The binder covers a surface of a eukaryotic autophagy-related protein where a helix lies beside a β-strand, with loops at the rim. Nonpolar side chains on the helix and strand are bordered by polar and charged groups. The binder is a helical miniprotein of 70 residues.

Target sequence: MAKKSFKMEHDLEKRQAESERIRDKYPERIPVIVEKSGKSDVPEIDKKKYLVPADLTVGQFIYVVRKRIKLSPEKAIFIFVNNTLPPTTSLMSEIYEENRDKDGFLYMTYSGESTFGSA

Starting binder sequence: SELEEIKAYIKRRTRGIGLDSDEEVDRIIAQMRKYGMDSMSLEEAKALFERMMEDLDEMAEKGKLSLENQ

Predicted starting complex, target first:
Amino acid sequence: MAKKSFKMEHDLEKRQAESERIRDKYPERIPVIVEKSGKSDVPEIDKKKYLVPADLTVGQFIYVVRKRIKLSPEKAIFIFVNNTLPPTTSLMSEIYEENRDKDGFLYMTYSGESTFGSA
Amino acid sequence: SELEEIKAYIKRRTRGIGLDSDEEVDRIIAQMRKYGMDSMSLEEAKALFERMMEDLDEMAEKGKLSLENQ
Repeated sequence: MAKKSFKMEHDLEKRQAESERIRDKYPERIPVIVEKSGKSDVPEIDKKKYLVPADLTVGQFIYVVRKRIKLSPEKAIFIFVNNTLPPTTSLMSEIYEENRDKDGFLYMTYSGESTFGSA
Repeated sequence: SELEEIKAYIKRRTRGIGLDSDEEVDRIIAQMRKYGMDSMSLEEAKALFERMMEDLDEMAEKGKLSLENQ
């Protein structure tokens, strides 16, 4: 009954090698893993790995995620980092520096509800 | 003022997509000032904003990044 996540599907060595390759090729981008909260009824995202500009705001990234999953305009979406809802005006670079995983990725979970369910 | 007009434009354009709070609009203005908005006409500033929105749409599609993977 293990729930598959990016970390469960890929060992640390492979994840670390991938993030290092990305950072070497795109040093001004933030490598982000985006996953749906299992409890939420919002659409699944079809791609988990994103390279975002360092000066993008969290709110601008939420717009990108909404567009990718084709979320209806009337539905809310919330993006969590380390079980906390970051301010939408925070920069992705600030979030990355404070919250990056040891594998070099920033992990974000999205939900249709403002209460974090599981990481 | 022209600043208030561009803020109102951004707010109307982003209504319904989650970028229209006063705080988010101020962040967008700060980004636009980095690109020289203070020396632009109102029409030029609107065009700059629309280009920034096009960049977000391209990011969502990932096609531009895929081409750079070469």

All structures and binding outcomes described here are computational estimates, and none has been measured.

At the start, the binder's third helix lays Met53, Leu56, Met59 and Ala60 across target Tyr63, Val64 and their neighbours. Its second helix hydrogen-bonds to target Asp55, Thr57, Gln60 and Thr89, while binder loop residues Ile17 and Leu19 rest on the target helix. Each mutant is made from, and compared with, the best design so far, called the parent sequence. Mutations always refer to the binder.

## Gln31Ser

Gln31Ser gives a large predicted loss. In the parent sequence, Gln31 reaches from the second helix to hydrogen-bond with target Gln60 and the backbone of target Asp55. The mutant cannot be placed reliably on the target, and serine is probably too short to bridge these partners.

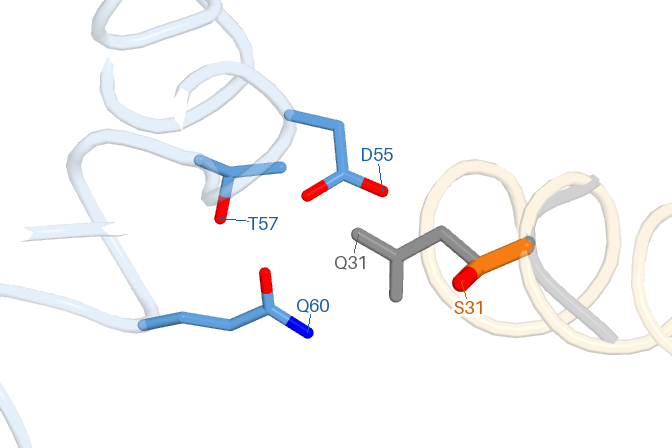
Gln31Ser overlaid on the parent pose, with the old side chain gray, the new one orange, and target Asp55, Thr57 and Gln60 blue. Throughout, dashed lines are the polar contacts of just the one model drawn; the discussion ignores those that don't recur across predictions.

## Leu19Ser + Glu23Asn + Asn69Tyr

A large predicted loss follows Leu19Ser + Glu23Asn + Asn69Tyr, and the binding mode becomes uncertain. Binder Leu19 normally lies against target Gly59, Gln60 and Tyr63, whereas Glu23 only grazes the target and Asn69 has no lasting partner. Removing the leucine's nonpolar bulk is the likeliest cause, although it is not tested alone.

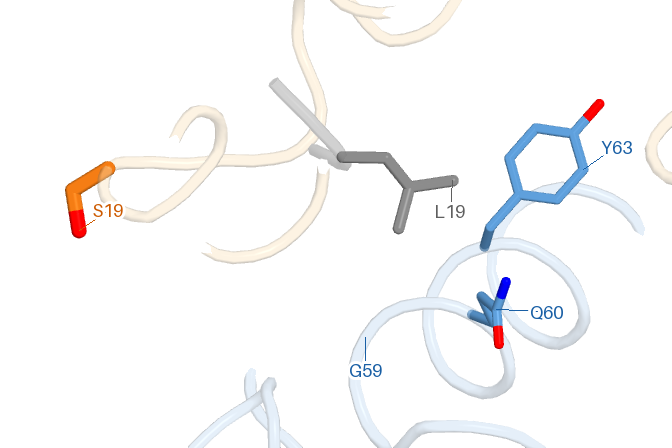
Leu19Ser overlaid on the parent pose, beside target Gly59, Gln60 and Tyr63.

## Leu56Val + Glu61Tyr + Lys62Arg

Leu56Val + Glu61Tyr + Lys62Arg produces a large predicted loss, with no dependable model of the complex. Binder Leu56 sits on target Gln60, Tyr63 and Val64 in the parent sequence, and the other two positions merely brush target Arg68. Valine is shorter and less suited to a helix, so it may undermine this packing, but its share of the loss is unknown.

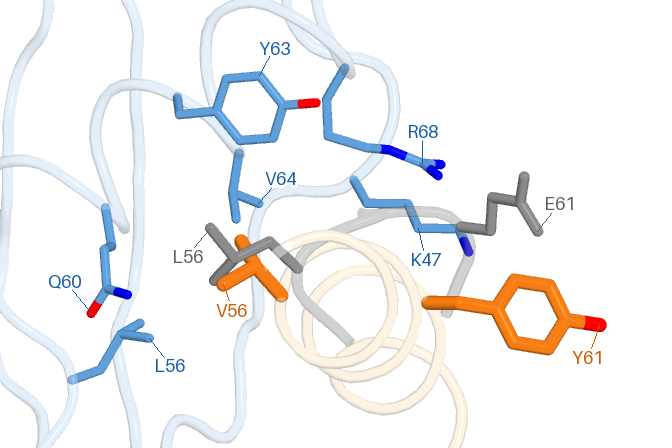
Leu56Val and Glu61Tyr with nearby target residues, including Gln60, Tyr63, Val64 and Arg68.

## Gln31Glu

With Gln31Glu, the predicted loss is large and the binder's position is unresolved. Glutamate keeps glutamine's length but lacks its hydrogen-bond donor, and it would place a negative charge near target Asp55. Together with the serine mutant, this suggests that the bonds to target Asp55 and Gln60 need both reach and a donor.

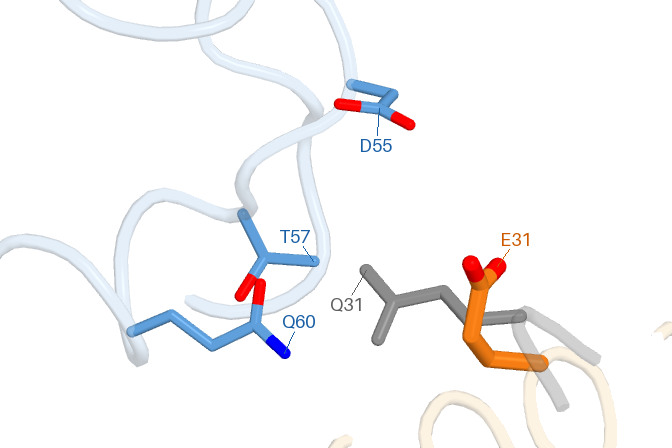
Gln31Glu beside target Asp55, Thr57 and Gln60.

## Asp57Glu

Asp57Glu, in the third helix, brings a predicted loss. Both acids hydrogen-bond to target Tyr63 and form a salt bridge with target Lys67, so the contacts do not explain the difference. The longer side chain may be more costly to hold in place.

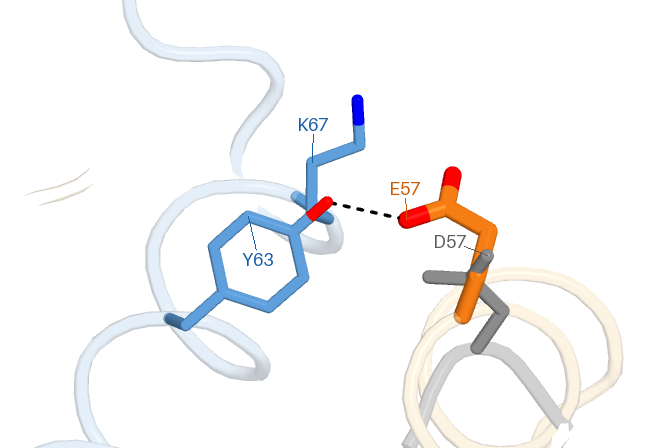
Asp57Glu with target Tyr63 and Lys67.

## Lys64Tyr

Lys64Tyr yields a large predicted gain. The lysine, in the loop after the third helix, makes no persistent contact, whereas the tyrosine rests against Leu51 on the target strand. A broad aromatic ring plausibly suits this nonpolar patch and extends the interface beyond the helix. This mutant becomes the parent sequence.

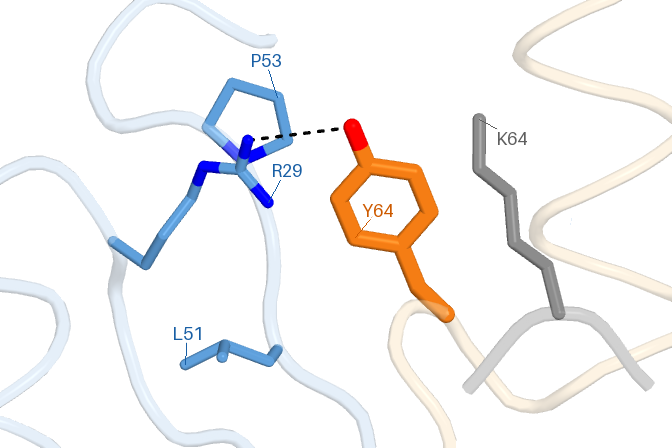
Lys64Tyr near target Arg29, Leu51 and Pro53, with the old binder overlaid on the new pose.

## Ile17Tyr + Glu23Asp + Gly63Glu

Combining Ile17Tyr + Glu23Asp + Gly63Glu causes a large predicted loss. Binder Tyr17 keeps the contact with target Tyr63 and adds target Pro73, Asp23 still skims target Thr89, and binder Leu67 now meets target Glu18. Binder position 63, however, gives up its light contacts with target Lys49, Tyr50 and Leu51. A side chain there may hold the loop away from the strand, though the mutations are not separated.

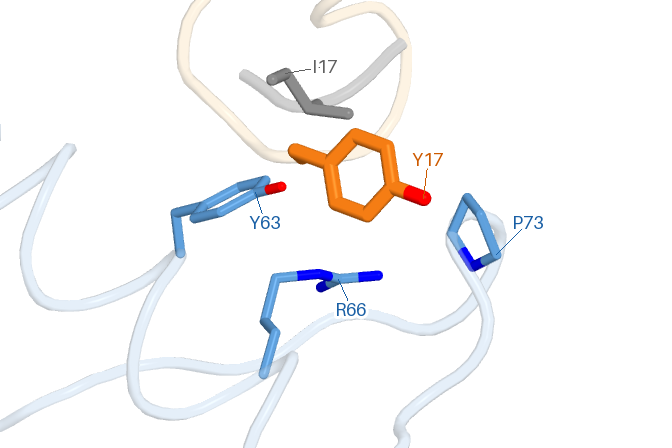
Ile17Tyr beside target Tyr63, Arg66 and Pro73.

## Ile17Phe + Ala30Lys + Tyr64Gln

For Ile17Phe + Ala30Lys + Tyr64Gln, the result is a predicted loss. Binder Phe17 stays on target Tyr63, position 30 remains out of steady contact, and Gln64 still lies against target Leu51. Binder Tyr35 even gains a hydrogen bond to target Asp55. The contacts offer no clear cause, although polar glutamine may cover leucine less well than a ring does.

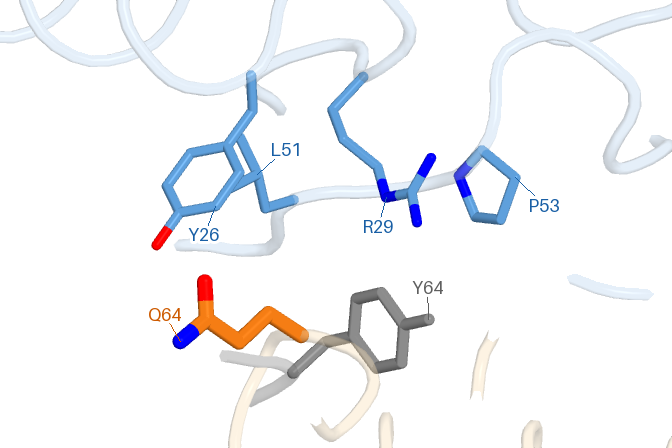
Tyr64Gln with target Tyr26, Arg29, Leu51 and Pro53.

## Leu56Tyr

Leu56Tyr leads to a predicted loss. The tyrosine retains target Gln60 and Tyr63 and adds a hydrogen bond to the former, but exchanges target Val64 for the target's own Leu56. Binder Tyr35, Leu65 and Leu67 also pick up target Asp55, Pro53 and Tyr26, respectively. These additions do not compensate, which suggests that leucine's fit matters more than extra contacts.

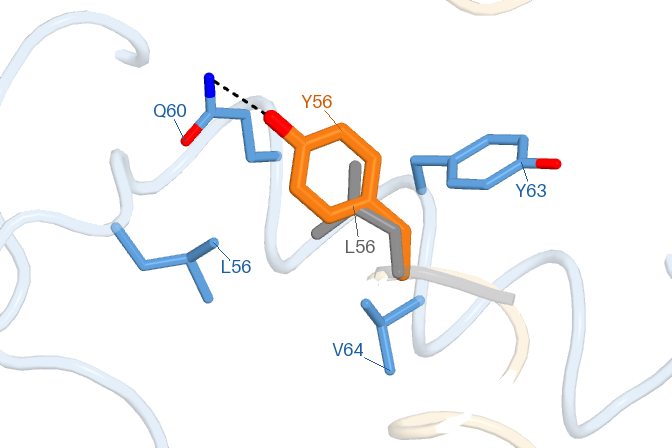
Binder Leu56Tyr among target Leu56, Gln60, Tyr63 and Val64.

## Met59Phe + Ala60Met + Gln70Tyr

Met59Phe + Ala60Met + Gln70Tyr incurs a large predicted loss and leaves no trustworthy pose. In the parent sequence, Met59 nestles among target Val52, Pro53, Leu56 and Val64, while Ala60 lies against target Val64 and Lys67 and bonds through its backbone to target Arg68. Binder Gln70 has no stable partner. Enlarging two adjacent interface residues may prevent the helix from seating.

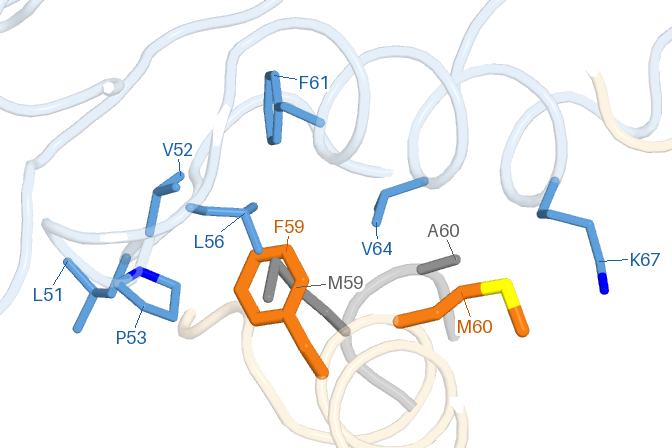
Met59Phe and Ala60Met with target residues including Val52, Pro53, Leu56, Val64 and Lys67.

## Glu24Gly + Met59Glu + Leu65Asp

The mutant Glu24Gly + Met59Glu + Leu65Asp shows a large predicted loss. Binder Gly24 lacks the hydrogen bond to target Thr57. Binder Glu59 forms a salt bridge with target Arg29 but keeps only target Val64 of methionine's nonpolar partners. The faint contacts of binder position 65 shift to target Lys47 and Lys49, and binder Leu67 reaches target Glu18. Both the missing hydrogen bond and the reduced hydrophobic packing could contribute.

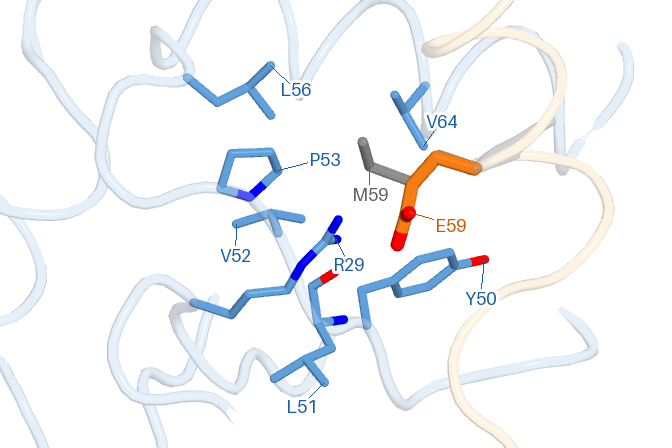
Met59Glu with target residues including Arg29, Val52, Pro53, Leu56 and Val64.

## Asn69Tyr

Asn69Tyr leaves predicted binding essentially unchanged, and the parent sequence is retained. Near the binder's end, the asparagine only grazes target Lys49, and the tyrosine finds no lasting contact. This tolerance suggests that the earlier loss involving Asn69Tyr arises from Leu19Ser or Glu23Asn.

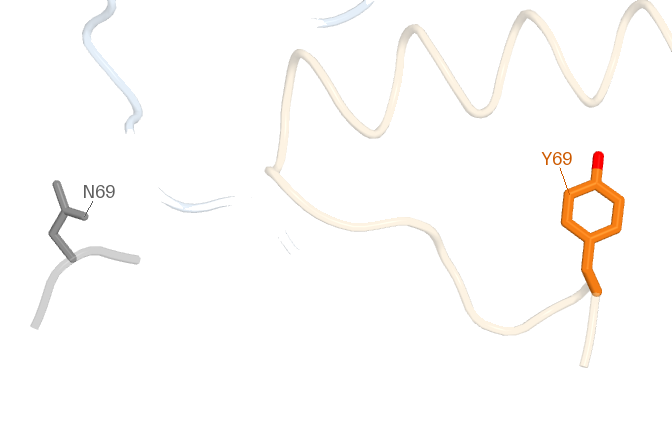
Asn69Tyr, with the old binder overlaid on the new pose and no target residue close enough to draw.

## Tyr64Pro

A predicted loss accompanies Tyr64Pro. Proline keeps the contact with target Leu51 and adds target Tyr50, so touching the strand is evidently not sufficient. Its constrained backbone may distort the loop, or its small ring may be a poor substitute for an aromatic face.

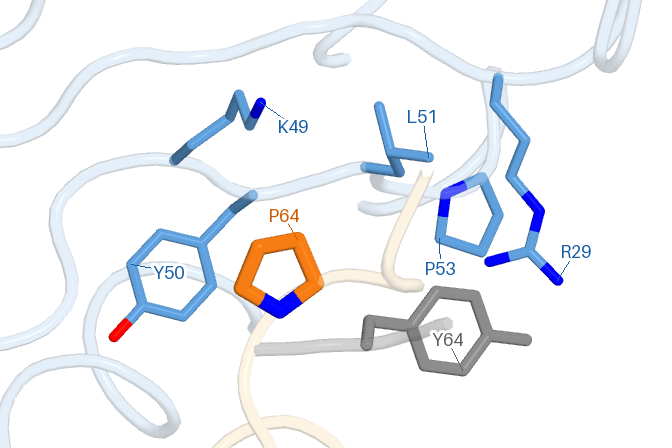
Tyr64Pro near target Arg29, Lys49, Tyr50, Leu51 and Pro53.

## Lys34Arg + Tyr35Arg + Leu67Phe

Lys34Arg + Tyr35Arg + Leu67Phe gives a predicted gain. Beforehand, binder Lys34 scarcely reaches target Asp55 and binder Tyr35 has no steady partner; afterwards, both arginines form salt bridges with that aspartate. Position 67 makes no persistent contact either way. Charge pairing from the second helix is the likeliest explanation, although no mutation is isolated. All three join Tyr64 in the new parent sequence.

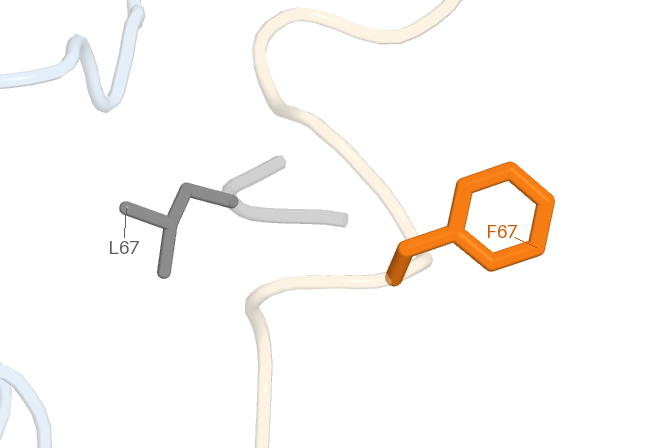
Leu67Phe, with the old binder overlaid on the new pose and no target residue within drawing range.

## Glu24Leu + Met53Phe + Gly63Met

With Glu24Leu + Met53Phe + Gly63Met comes a large predicted loss. Binder Leu24 rests on target Thr89 instead of hydrogen-bonding to target Thr57, and Met63 lacks the backbone hydrogen bond that Gly63 makes with target Leu51 in the parent sequence. Binder Phe53 remains on target Tyr63. The two lost bonds may outweigh the new contacts of binder Leu19 with target Tyr63 and binder Tyr64 with target Lys47.

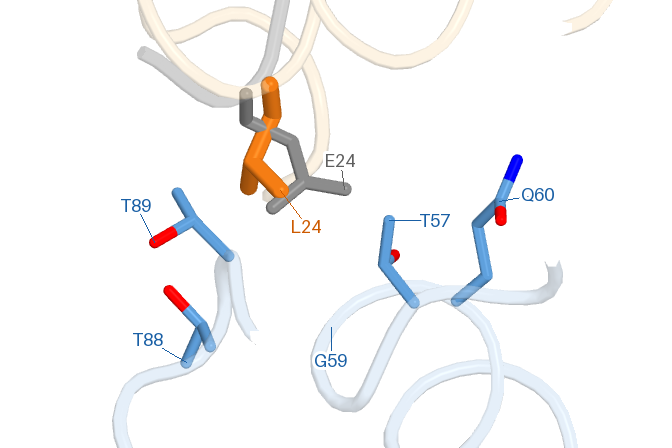
Glu24Leu beside target Thr57, Gly59, Gln60, Thr88 and Thr89.

## Leu56Ile + Met59Phe + Leu65Ile

Leu56Ile + Met59Phe + Leu65Ile results in a large predicted loss. Binder Phe59 adds target Tyr50, Leu51 and Phe61 to methionine's partners, and Ile65 packs along the strand, pairing its backbone with that of target Lys49. However, binder Ile56 loses target Val64, binder Glu24 and Arg27 lose their packing against target Thr57 and Leu91, and binder Glu61 loses its backbone bond to target Arg68. Closer engagement of the strand seems to come at the expense of the remaining interface.

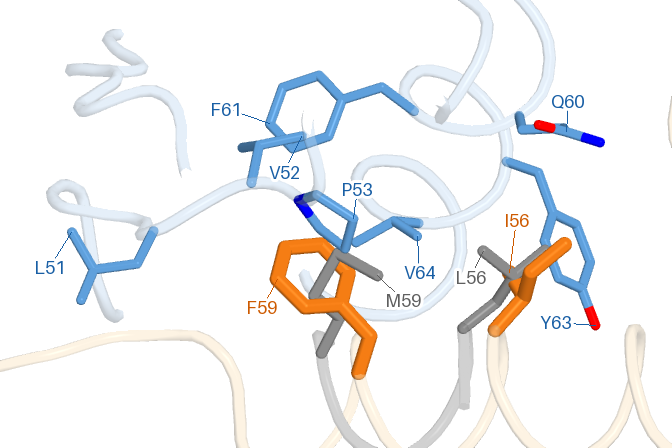
Met59Phe and Leu56Ile with target residues including Leu51, Pro53, Gln60, Phe61 and Val64.

## Ile6Leu + Tyr64Lys + Phe67Leu

Ile6Leu + Tyr64Lys + Phe67Leu, which restores two starting residues, produces a predicted loss. Binder positions 6 and 67 have no stable target contact before or after. Binder Tyr64 only brushes target Leu51 in this parent sequence, and lysine gives up even that. The direction agrees with the single Lys64Tyr mutant, but so small a contact change explains little.

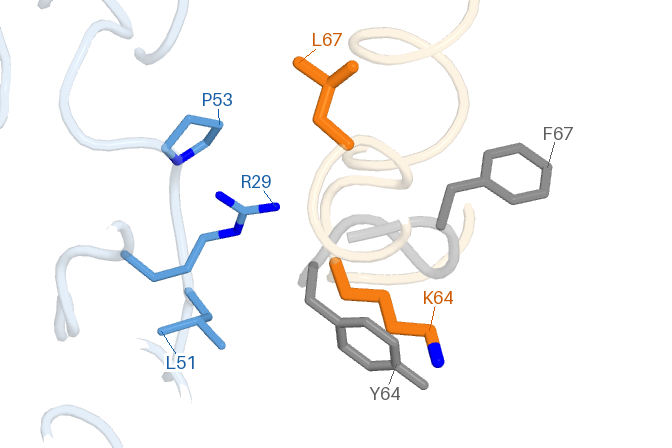
Tyr64Lys and Phe67Leu with target Arg29, Leu51 and Pro53.

## What the target favors

The best design overall carries Lys34Arg + Tyr35Arg + Lys64Tyr + Leu67Phe. It shows a large predicted gain over the start and has a confidently modelled interface.

Final binder sequence: SELEEIKAYIKRRTRGIGLDSDEEVDRIIAQMRRRGMDSMSLEEAKALFERMMEDLDEMAEKGYLSFENQ

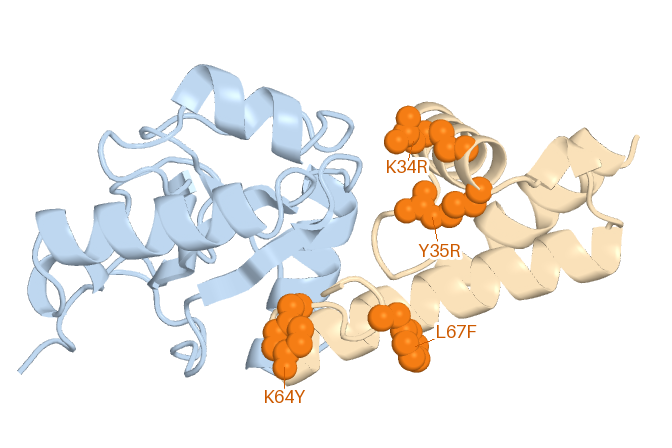
The final complex, with the target pale blue, the binder pale orange and the side chains that differ from the start as orange spheres.

The predictions favor a closely fitted nonpolar face on the binder's third helix: leucine at 56 against target Gln60, Tyr63 and Val64, flexible methionine at 59 between the target's strand and helix, and small alanine at 60. Beside them, aspartate at 57 is preferred to glutamate for engaging target Tyr63 and Lys67. Binder Ile17, Leu19 and Met53 complete the cover of the target helix.

On the second helix, they favor specific polar partners: glutamine at 31 to bridge target Asp55 and Gln60, glutamate at 24 for target Thr57, and arginines at 34 and 35 for target Asp55. After the third helix, they favor glycine at 63, whose backbone pairs with target Leu51, and tyrosine at 64, even though its own contact is light in the final model. The preferences at 31, 56, 57 and 64 rest on single mutations, while the others are inferred from combined mutants and contacts.

The predictions argue against shortening or acidifying Gln31, reshaping Leu56, and placing proline or lysine at 64. Less directly, they disfavor a small polar residue at 19, nonpolar replacements at 24, bulk or negative charge at 59, and long side chains at 63. Added contacts are no guarantee of a predicted gain on this surface, especially when existing ones are given up to make them.